Q: The target is tRNA 2-thiouridine synthesizing protein A from Hyphomicrobiales, possibly one domain of it: MSQDDCRSPVPDRVLDCRGLACPLPVLRARKALAGLAAGKTLLVEATDPMAAIDLPHLARQDGHVLLHQERDGPAERPVLRFLIRRGSGAGPA

The starting design is a nanobody: QVQLQESGGGLVQAGGSLRLSCAASGSISSLYNMTWYRQAPGKQREWVATMDYYGNPHYASSVEGRFTLSRDNAKNTVYLQMNSLKPEDTAVYYCNLLQGLRGYWGQGTQVTVSS

Backbone model:
Amino acid sequence: MSQDDCRSPVPDRVLDCRGLACPLPVLRARKALAGLAAGKTLLVEATDPMAAIDLPHLARQDGHVLLHQERDGPAERPVLRFLIRRGSGAGPA
Amino acid sequence: QVQLQESGGGLVQAGGSLRLSCAASGSISSLYNMTWYRQAPGKQREWVATMDYYGNPHYASSVEGRFTLSRDNAKNTVYLQMNSLKPEDTAVYYCNLLQGLRGYWGQGTQVTVSS
Repeated sequence: MSQDDCRSPVPDRVLDCRGLACPLPVLRARKALAGLAAGKTLLVEATDPMAAIDLPHLARQDGHVLLHQERDGPAERPVLRFLIRRGSGAGPA
Repeated sequence: QVQLQESGGGLVQAGGSLRLSCAASGSISSLYNMTWYRQAPGKQREWVATMDYYGNPHYASSVEGRFTLSRDNAKNTVYLQMNSLKPEDTAVYYCNLLQGLRGYWGQGTQVTVSS
């Protein structure tokens, strides 16, 4: 029996940036993505509203792939989550 | 529940083409997070191609220019058109769908490229 039927992939790396203010989430995400092999995924968690602008922009600018974005938790203190796949290392897409 | 079924694999000569399909069924919210991986014997599973959050395709450098993603939303199916195939492309090809942070895998389809 294959485990594929029950498998939920965990991201390859989680980066917790909750409580950090701009520009720290994007700087840490850039470093973490640079350290991953192409195709590996990073989940970034942040609470600064600027992350909703900065992290999608980072993915585009650095040639990575934004796979998923969500908002969770209480409306007054939402957690923003971004799942980003490390690109192949080519220039901007 | 999401179930994925790959098809379209087979044996082909170098320079030939194949089109793989990944049909999704169950509680599907979108096809934008479909990704193809491949795994050759004795090697780690390798990313091949994926759609981004905006629906644009992205490819690993080893396949760029030769492989093309497309989708048919009416059929909940994503395709991988593979042209100019090389023996190095021989692998089991898997599709993966992410819904939120949960991923679903197909069973894989064998692609064999002979020289």

How does it sit on the target?

A: Every structure here is a prediction, and the binding outcomes are calculated from those structures rather than measured. Numbering runs sequentially along each chain, with no antibody scheme.

The binder lies across the target's strands. Its T35, Y37 and T50 hydrogen-bond to target R85, while framework W47 rests against G39, R85 and S88. In CDR1, N33 hydrogen-bonds to the backbone of target L67. In CDR2, Y53 lies along target L66 to Q69, Y54 bonds to R60, and H58 meets V65. CDR3 sets L98 against target L67 and L83, and L101 against L43, H68 and L83. Framework W105 reaches R7 in the target's N-terminal loop. Each mutant is built on the incumbent, the best design so far, and compared with it.

Q: What does H58M/G100→E, in CDR2 and CDR3, do? Written in full, that is H58→M/G100→E.

A: Computed binding goes far down, and the starting design stays. Binder H58 lies against target V65 and G100 only grazes H68, but the mutant has no reliable pose. Losing the ring or crowding the glycine's place could be responsible.

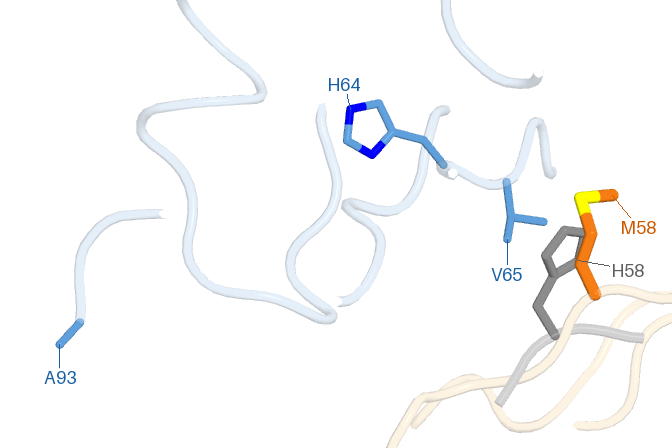
H58→M near target H64, V65 and A93, with the old side chain gray, the new one orange and target residues blue. Only one of the repeated predictions is pictured each time, with dashes for its possible hydrogen bonds; a bond that most other predictions lack is treated as absent in the text.

Q: And N33→F/G103→L, in CDR1 and CDR3?

A: The calculation strongly disfavors it. Phenylalanine cannot make the hydrogen bond from binder N33 to the target's L67 backbone, and leucine adds bulk where G103 skims target R7, S8 and P9. No convincing complex emerges, and the two effects cannot be separated.

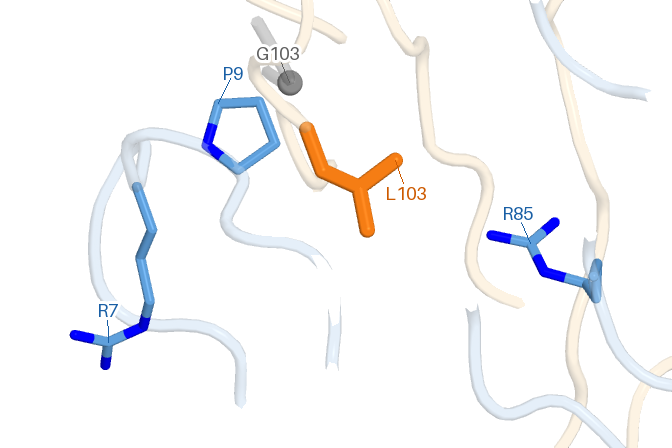
G103→L with target R7, P9 and R85.

Q: How does G103→E/Y104→I, both in CDR3, fare?

A: It ranks better and becomes the incumbent. Binder G103 and Y104 only brush the target's N-terminal stretch, whereas E103 rests on V10, plausibly through its methylene groups, and I104 meets C6. Elsewhere, binder T50 loses contact with target V65, and Y53 loses its packing and backbone bond with L66. The new contacts may outweigh those losses, though neither substitution can be credited alone.

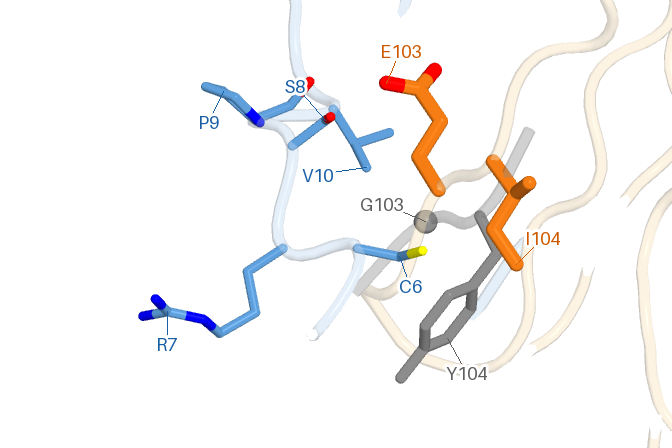
G103→E/Y104→I beside target C6, R7, S8, P9 and V10.

Q: What about D52→P in CDR2?

A: This is expected to be a much weaker binder. Binder D52 hardly reaches target V65, yet with proline the model cannot place the nanobody with confidence. Proline restricts the backbone and lacks an amide hydrogen, so it may distort CDR2.

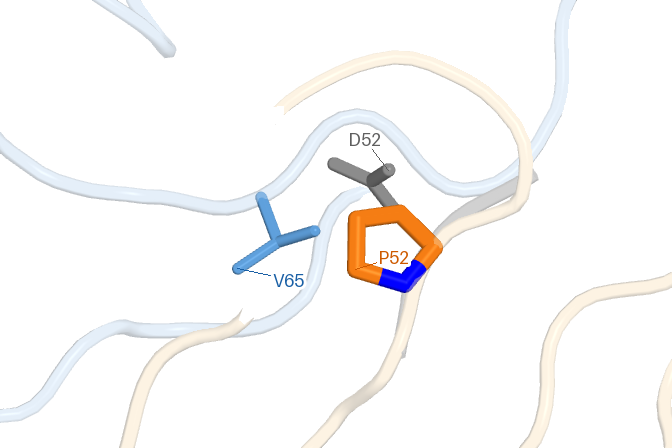
D52→P near target V65, laid onto the incumbent's pose.

Q: What happens with N33→H/L98→R, in CDR1 and CDR3?

A: It scores far below the incumbent. Both original residues touch target L67, with N33 also bonding to its backbone, and the mutant finds no dependable pose. Histidine alters the hydrogen-bond geometry, while arginine brings charge to a hydrophobic contact. Either could be the cause.

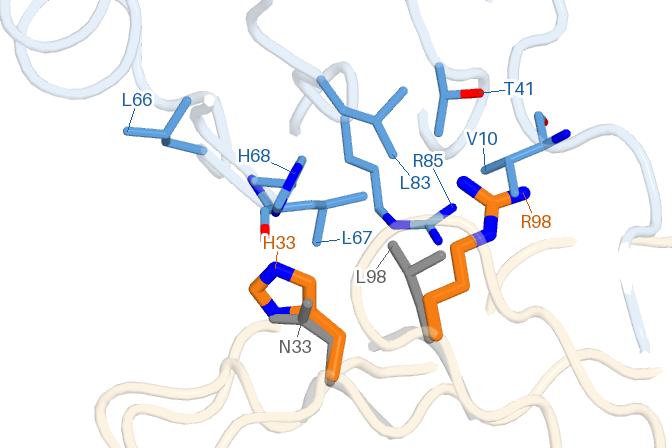
N33→H/L98→R laid onto the incumbent's pose, around target L67, H68, L83 and R85.

Q: And L101→F in CDR3?

A: Computed binding goes up, and F101 is carried forward. In the design it is made from, binder L101 contacts only target H68. Phenylalanine spans L43, H68 and L83, recovering the partners that leucine has in the starting design. A broad, nonpolar ring seems to fill this patch more fully.

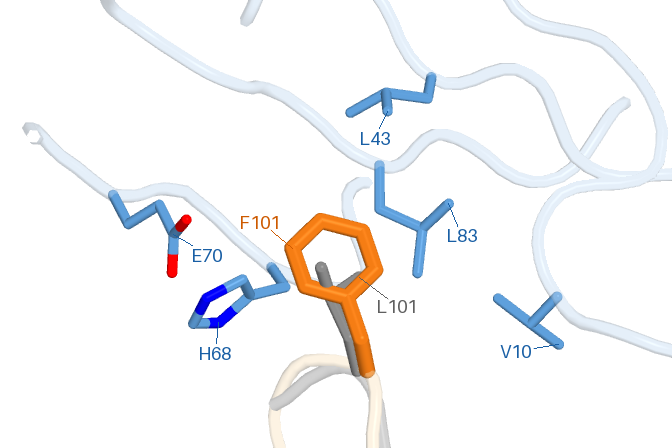
L101→F among target V10, L43, H68, E70 and L83.

Q: How does T50→S in CDR2 compare?

A: It ranks far worse. Serine keeps threonine's hydrogen bond to target R85 and adds contact with V65. Binder Y53 even regains its packing and backbone bond with target L66, and L98 reaches L83 again. These contacts do not explain the drop, and threonine stays.

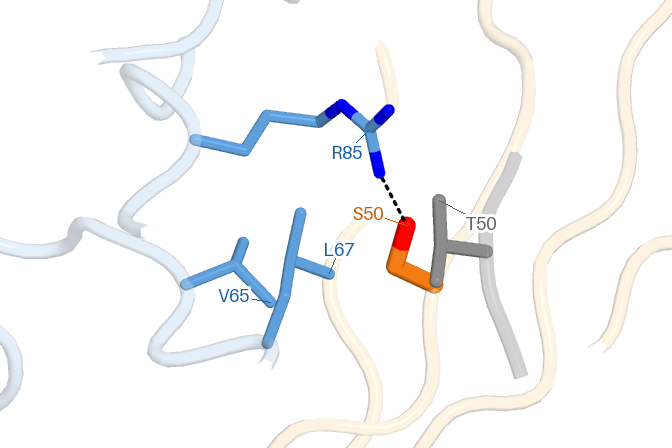
T50→S with target V65, L67 and R85.

Q: What does N33→Q in CDR1 do by itself?

A: The calculation disfavors it heavily. Binder N33 both touches target L67 and bonds to its backbone, whereas the glutamine mutant has no trustworthy pose. The amide is still there, one methylene farther out, which suggests that reach matters as well as chemistry.

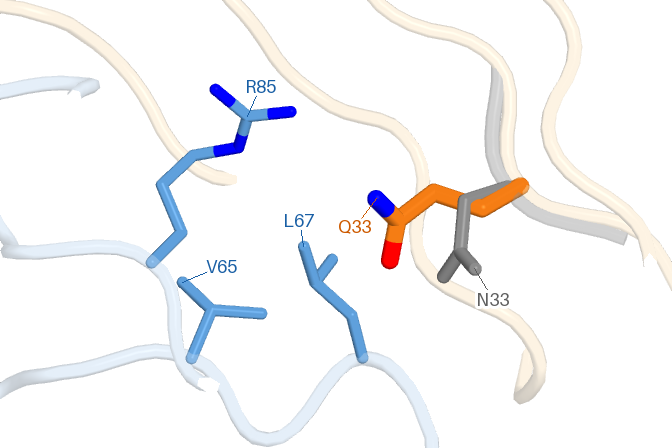
N33→Q laid onto the incumbent's pose, beside target V65, L67 and R85.

Q: What about Y53→I/H58→F, both in CDR2?

A: The pair scores above the incumbent and replaces it. Binder Y53 leans on target L67, but I53 has no lasting contact. F58 takes over histidine's contact with target V65. A less polar ring may suit valine better, although the gain cannot be assigned to one substitution.

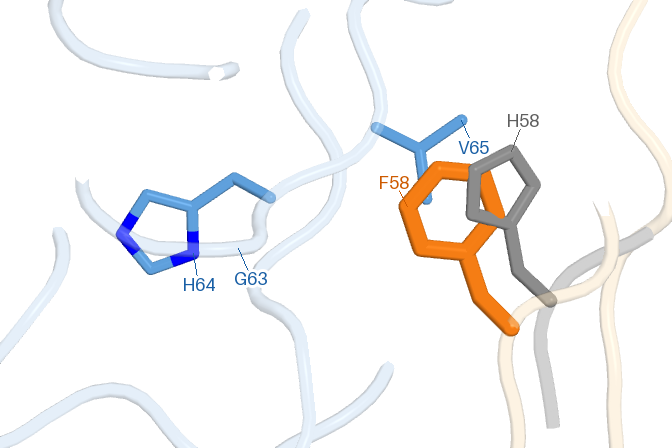
H58→F beside target G63, H64 and V65.

Q: And G100→Y in CDR3?

A: Computed binding falls sharply. Binder G100 lightly touches target H68 and L83, and with tyrosine there the complex becomes uncertain. The earlier mutant containing E100 also ranks far worse, so this position may lack room for a side chain or need glycine's backbone freedom.

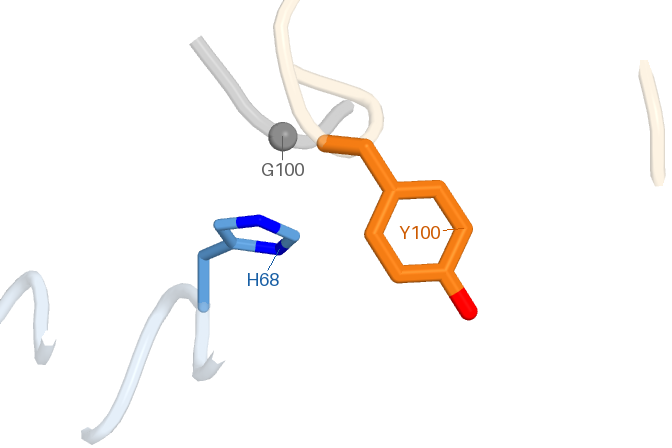
G100→Y near target H68, laid onto the incumbent's pose.

Q: How does S27→F/E103→Q, in CDR1 and CDR3, fare?

A: It ranks about level, so the incumbent stays. Neither serine nor phenylalanine at binder position 27 keeps in touch with the target. Q103 preserves glutamate's contact with target V10 and adds a hydrogen bond to the S8 backbone, with no clear predicted benefit.

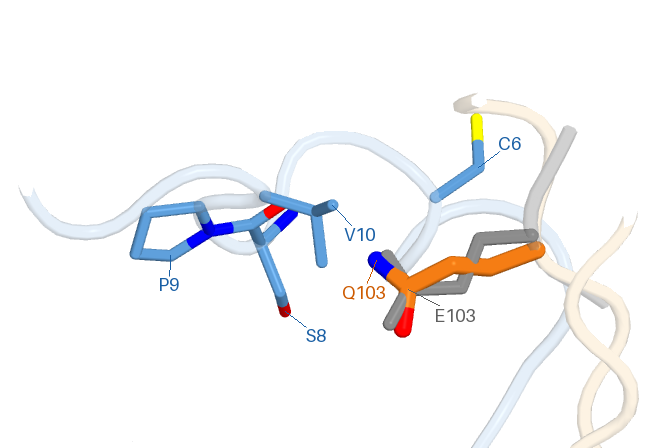
E103→Q with target C6, S8, P9 and V10.

Q: What does E103→Q do alone?

A: Computed binding is again essentially unchanged, and E103 is retained. Glutamine makes the same contacts with target V10 and the S8 backbone, and binder Y37 now touches S8 as well. The negative charge therefore looks dispensable, and the shared length of the two side chains may matter more. The comparison also suggests that S27→F has little effect.

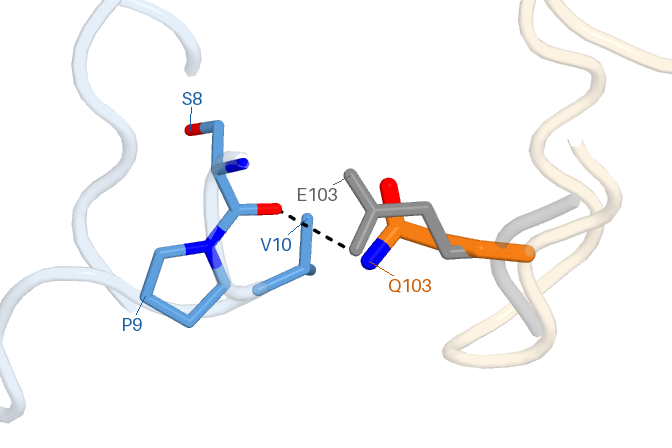
E103→Q beside target S8, P9 and V10.

Q: What about N33→Y in CDR1?

A: A far weaker binder is expected. Asparagine's contact and backbone bond with target L67 give way to an unresolved pose. Tyrosine can hydrogen-bond, but only at the far end of a large ring. Like F, H and Q, it is bigger than asparagine, consistent with a tight space beside the target strand.

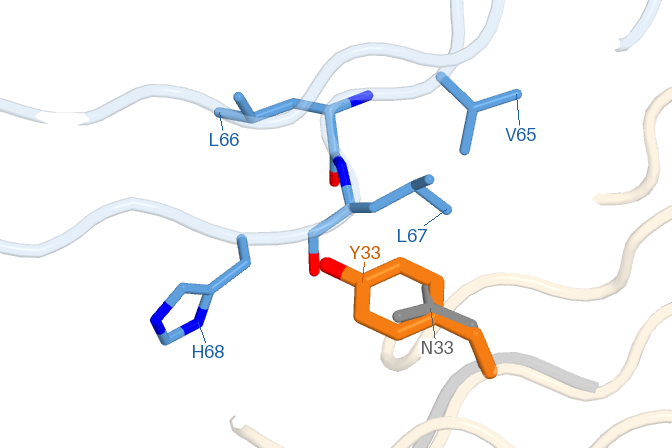
N33→Y laid onto the incumbent's pose, along target V65, L66, L67 and H68.

Q: And F101→G in CDR3?

A: That mutant scores far below the incumbent. It removes the binder ring that covers target L43, H68 and L83, and no reliable pose remains. Glycine would leave the patch unfilled and might also loosen the loop.

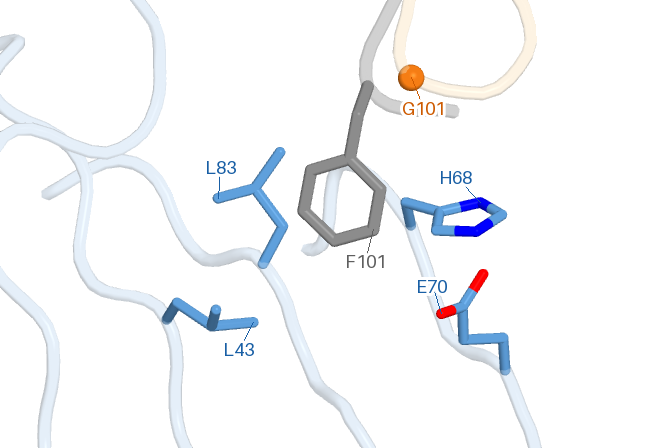
F101→G laid onto the incumbent's pose, with target L43, H68, E70 and L83.

Q: What happens with T50→Y/Y59→F, both in CDR2?

A: Computed binding drops steeply. In the incumbent, T50 hydrogen-bonds to target R85 and the backbone of Y59 bonds to S88, but the mutant cannot be positioned with confidence. Phenylalanine could in principle keep a backbone bond, so crowding at position 50 is the likelier explanation, though it is not isolated.

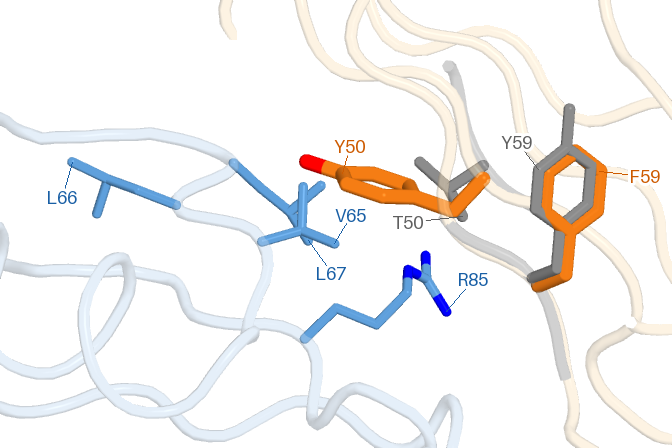
T50→Y/Y59→F laid onto the incumbent's pose, near target V65, L66, L67 and R85.

Q: How does F101→Y in CDR3 compare?

A: It is strongly disfavored by the calculation. Tyrosine adds just a hydroxyl to the binder ring lying on target L43, H68 and L83, yet the predicted pose loses its certainty. The patch may have neither the room nor a suitable partner for that polar tip.

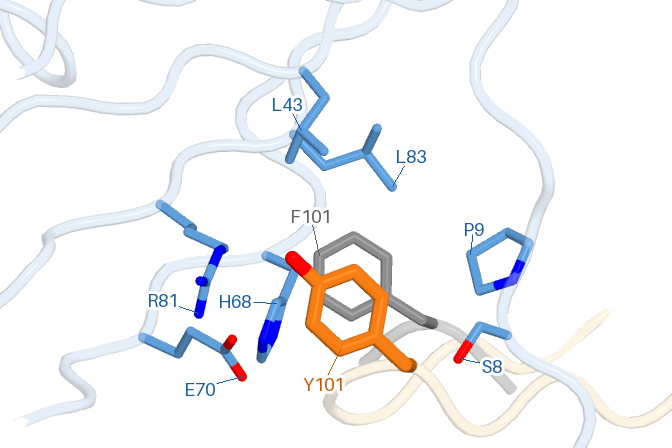
F101→Y among target S8, P9, L43, H68, E70 and L83.

Q: And I104→L in CDR3?

A: The two score about the same, and isoleucine stays. In this incumbent, binder I104 no longer holds a steady contact with the target, and leucine makes none either. That fits a peripheral position tolerating a swap between similar side chains.

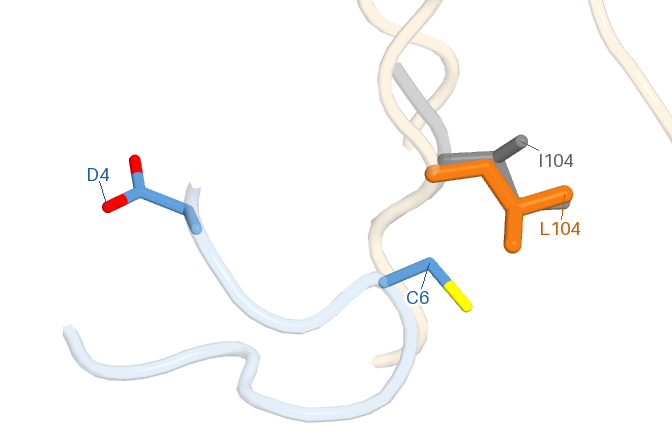
I104→L near target D4 and C6.

Q: What about Y59→S/F101→H, in CDR2 and CDR3?

A: It ranks far worse. Binder Y59 bonds through its backbone to target S88 and F101 covers L43, H68 and L83, while the mutant yields no credible pose. A smaller, more polar ring at 101 plausibly suits the two leucines poorly, but losing the ring at 59 could contribute.

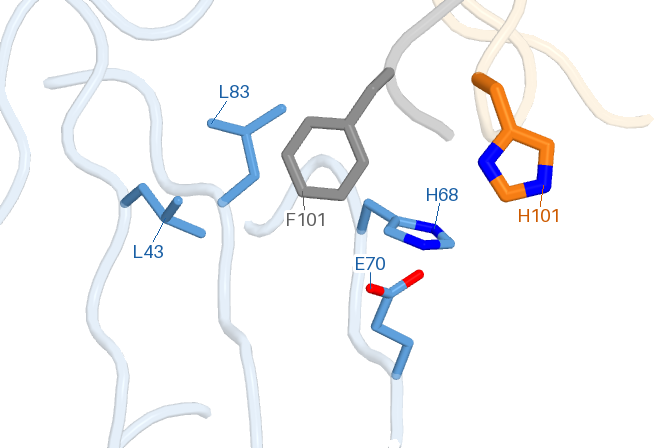
F101→H laid onto the incumbent's pose, with target L43, H68, E70 and L83.

Q: What does F58→H/F101→L, restoring two starting residues, do?

A: Computed binding goes down, so both phenylalanines stay. Binder H58 still touches target V65, but the pose shifts. L101 keeps H68 and trades L43 and L83 for S8 and P9. Binder L98 picks up target P9, and E103 forms a backbone-to-backbone bond with R7. Those additions apparently fail to make up for the lost hydrophobic packing, in line with the earlier gain from L101→F alone.

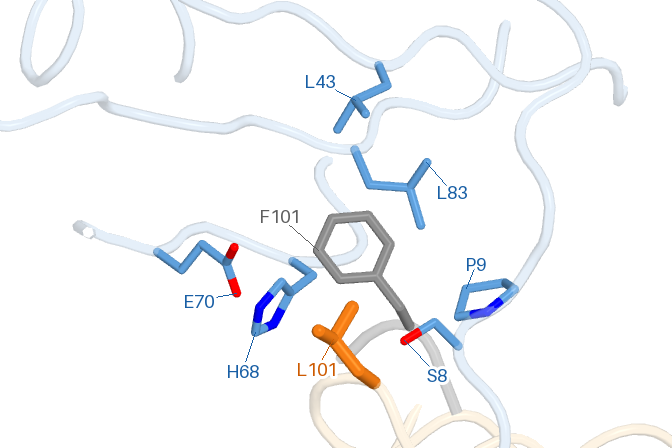
F101→L with target S8, P9, L43, H68, E70 and L83.

Q: Which design is best overall?

A: The one carrying Y53→I/H58→F/L101→F/G103→E/Y104→I. It ranks far above the start and has a confidently predicted interface. Its sequence is: QVQLQESGGGLVQAGGSLRLSCAASGSISSLYNMTWYRQAPGKQREWVATMDIYGNPFYASSVEGRFTLSRDNAKNTVYLQMNSLKPEDTAVYYCNLLQGFREIWGQGTQVTVSS

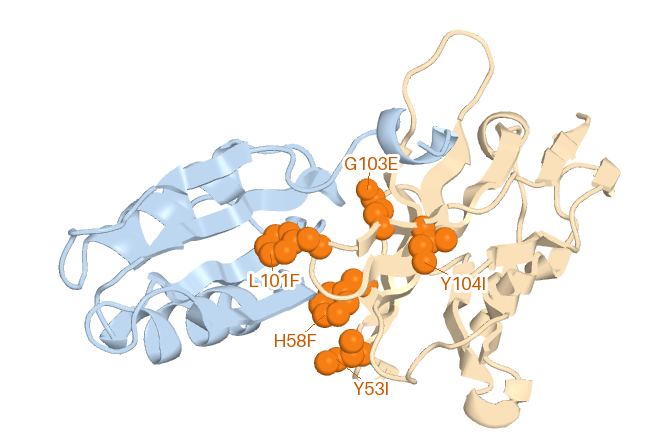
The whole final complex, with the target pale blue, the binder pale orange and side chains that differ from the start as orange spheres.

Q: What does this target want from a binder?

A: The predictions favor nonpolar cover for its strands: binder F101 on target L43, H68 and L83, L98 on L67, and F58 on V65. The evidence is clearest at 101, where phenylalanine ranks above leucine, glycine and tyrosine. They also favor compact polar residues, with asparagine at 33 bonding to the target's L67 backbone and threonine at 50 bonding to R85.

Around that core, binder Y37 bonds to target R85, W47 rests on A38, G39 and R85, and the Y59 backbone bonds to S88. Target R7 is met by binder Y94, W105 and the G106 backbone, though the like charge of binder R45 sits close by. At 103, glutamate or glutamine serves about equally against target V10, and the limited changes tried at 27 and 104 in the final design make little difference.

The calculations argue against larger residues at 33, serine at 50, proline at 52, bulk at 100, and removing the ring at 101 or giving it a hydroxyl. Arginine at 98 and tyrosine at 50 are also suspect, but appear only alongside other substitutions.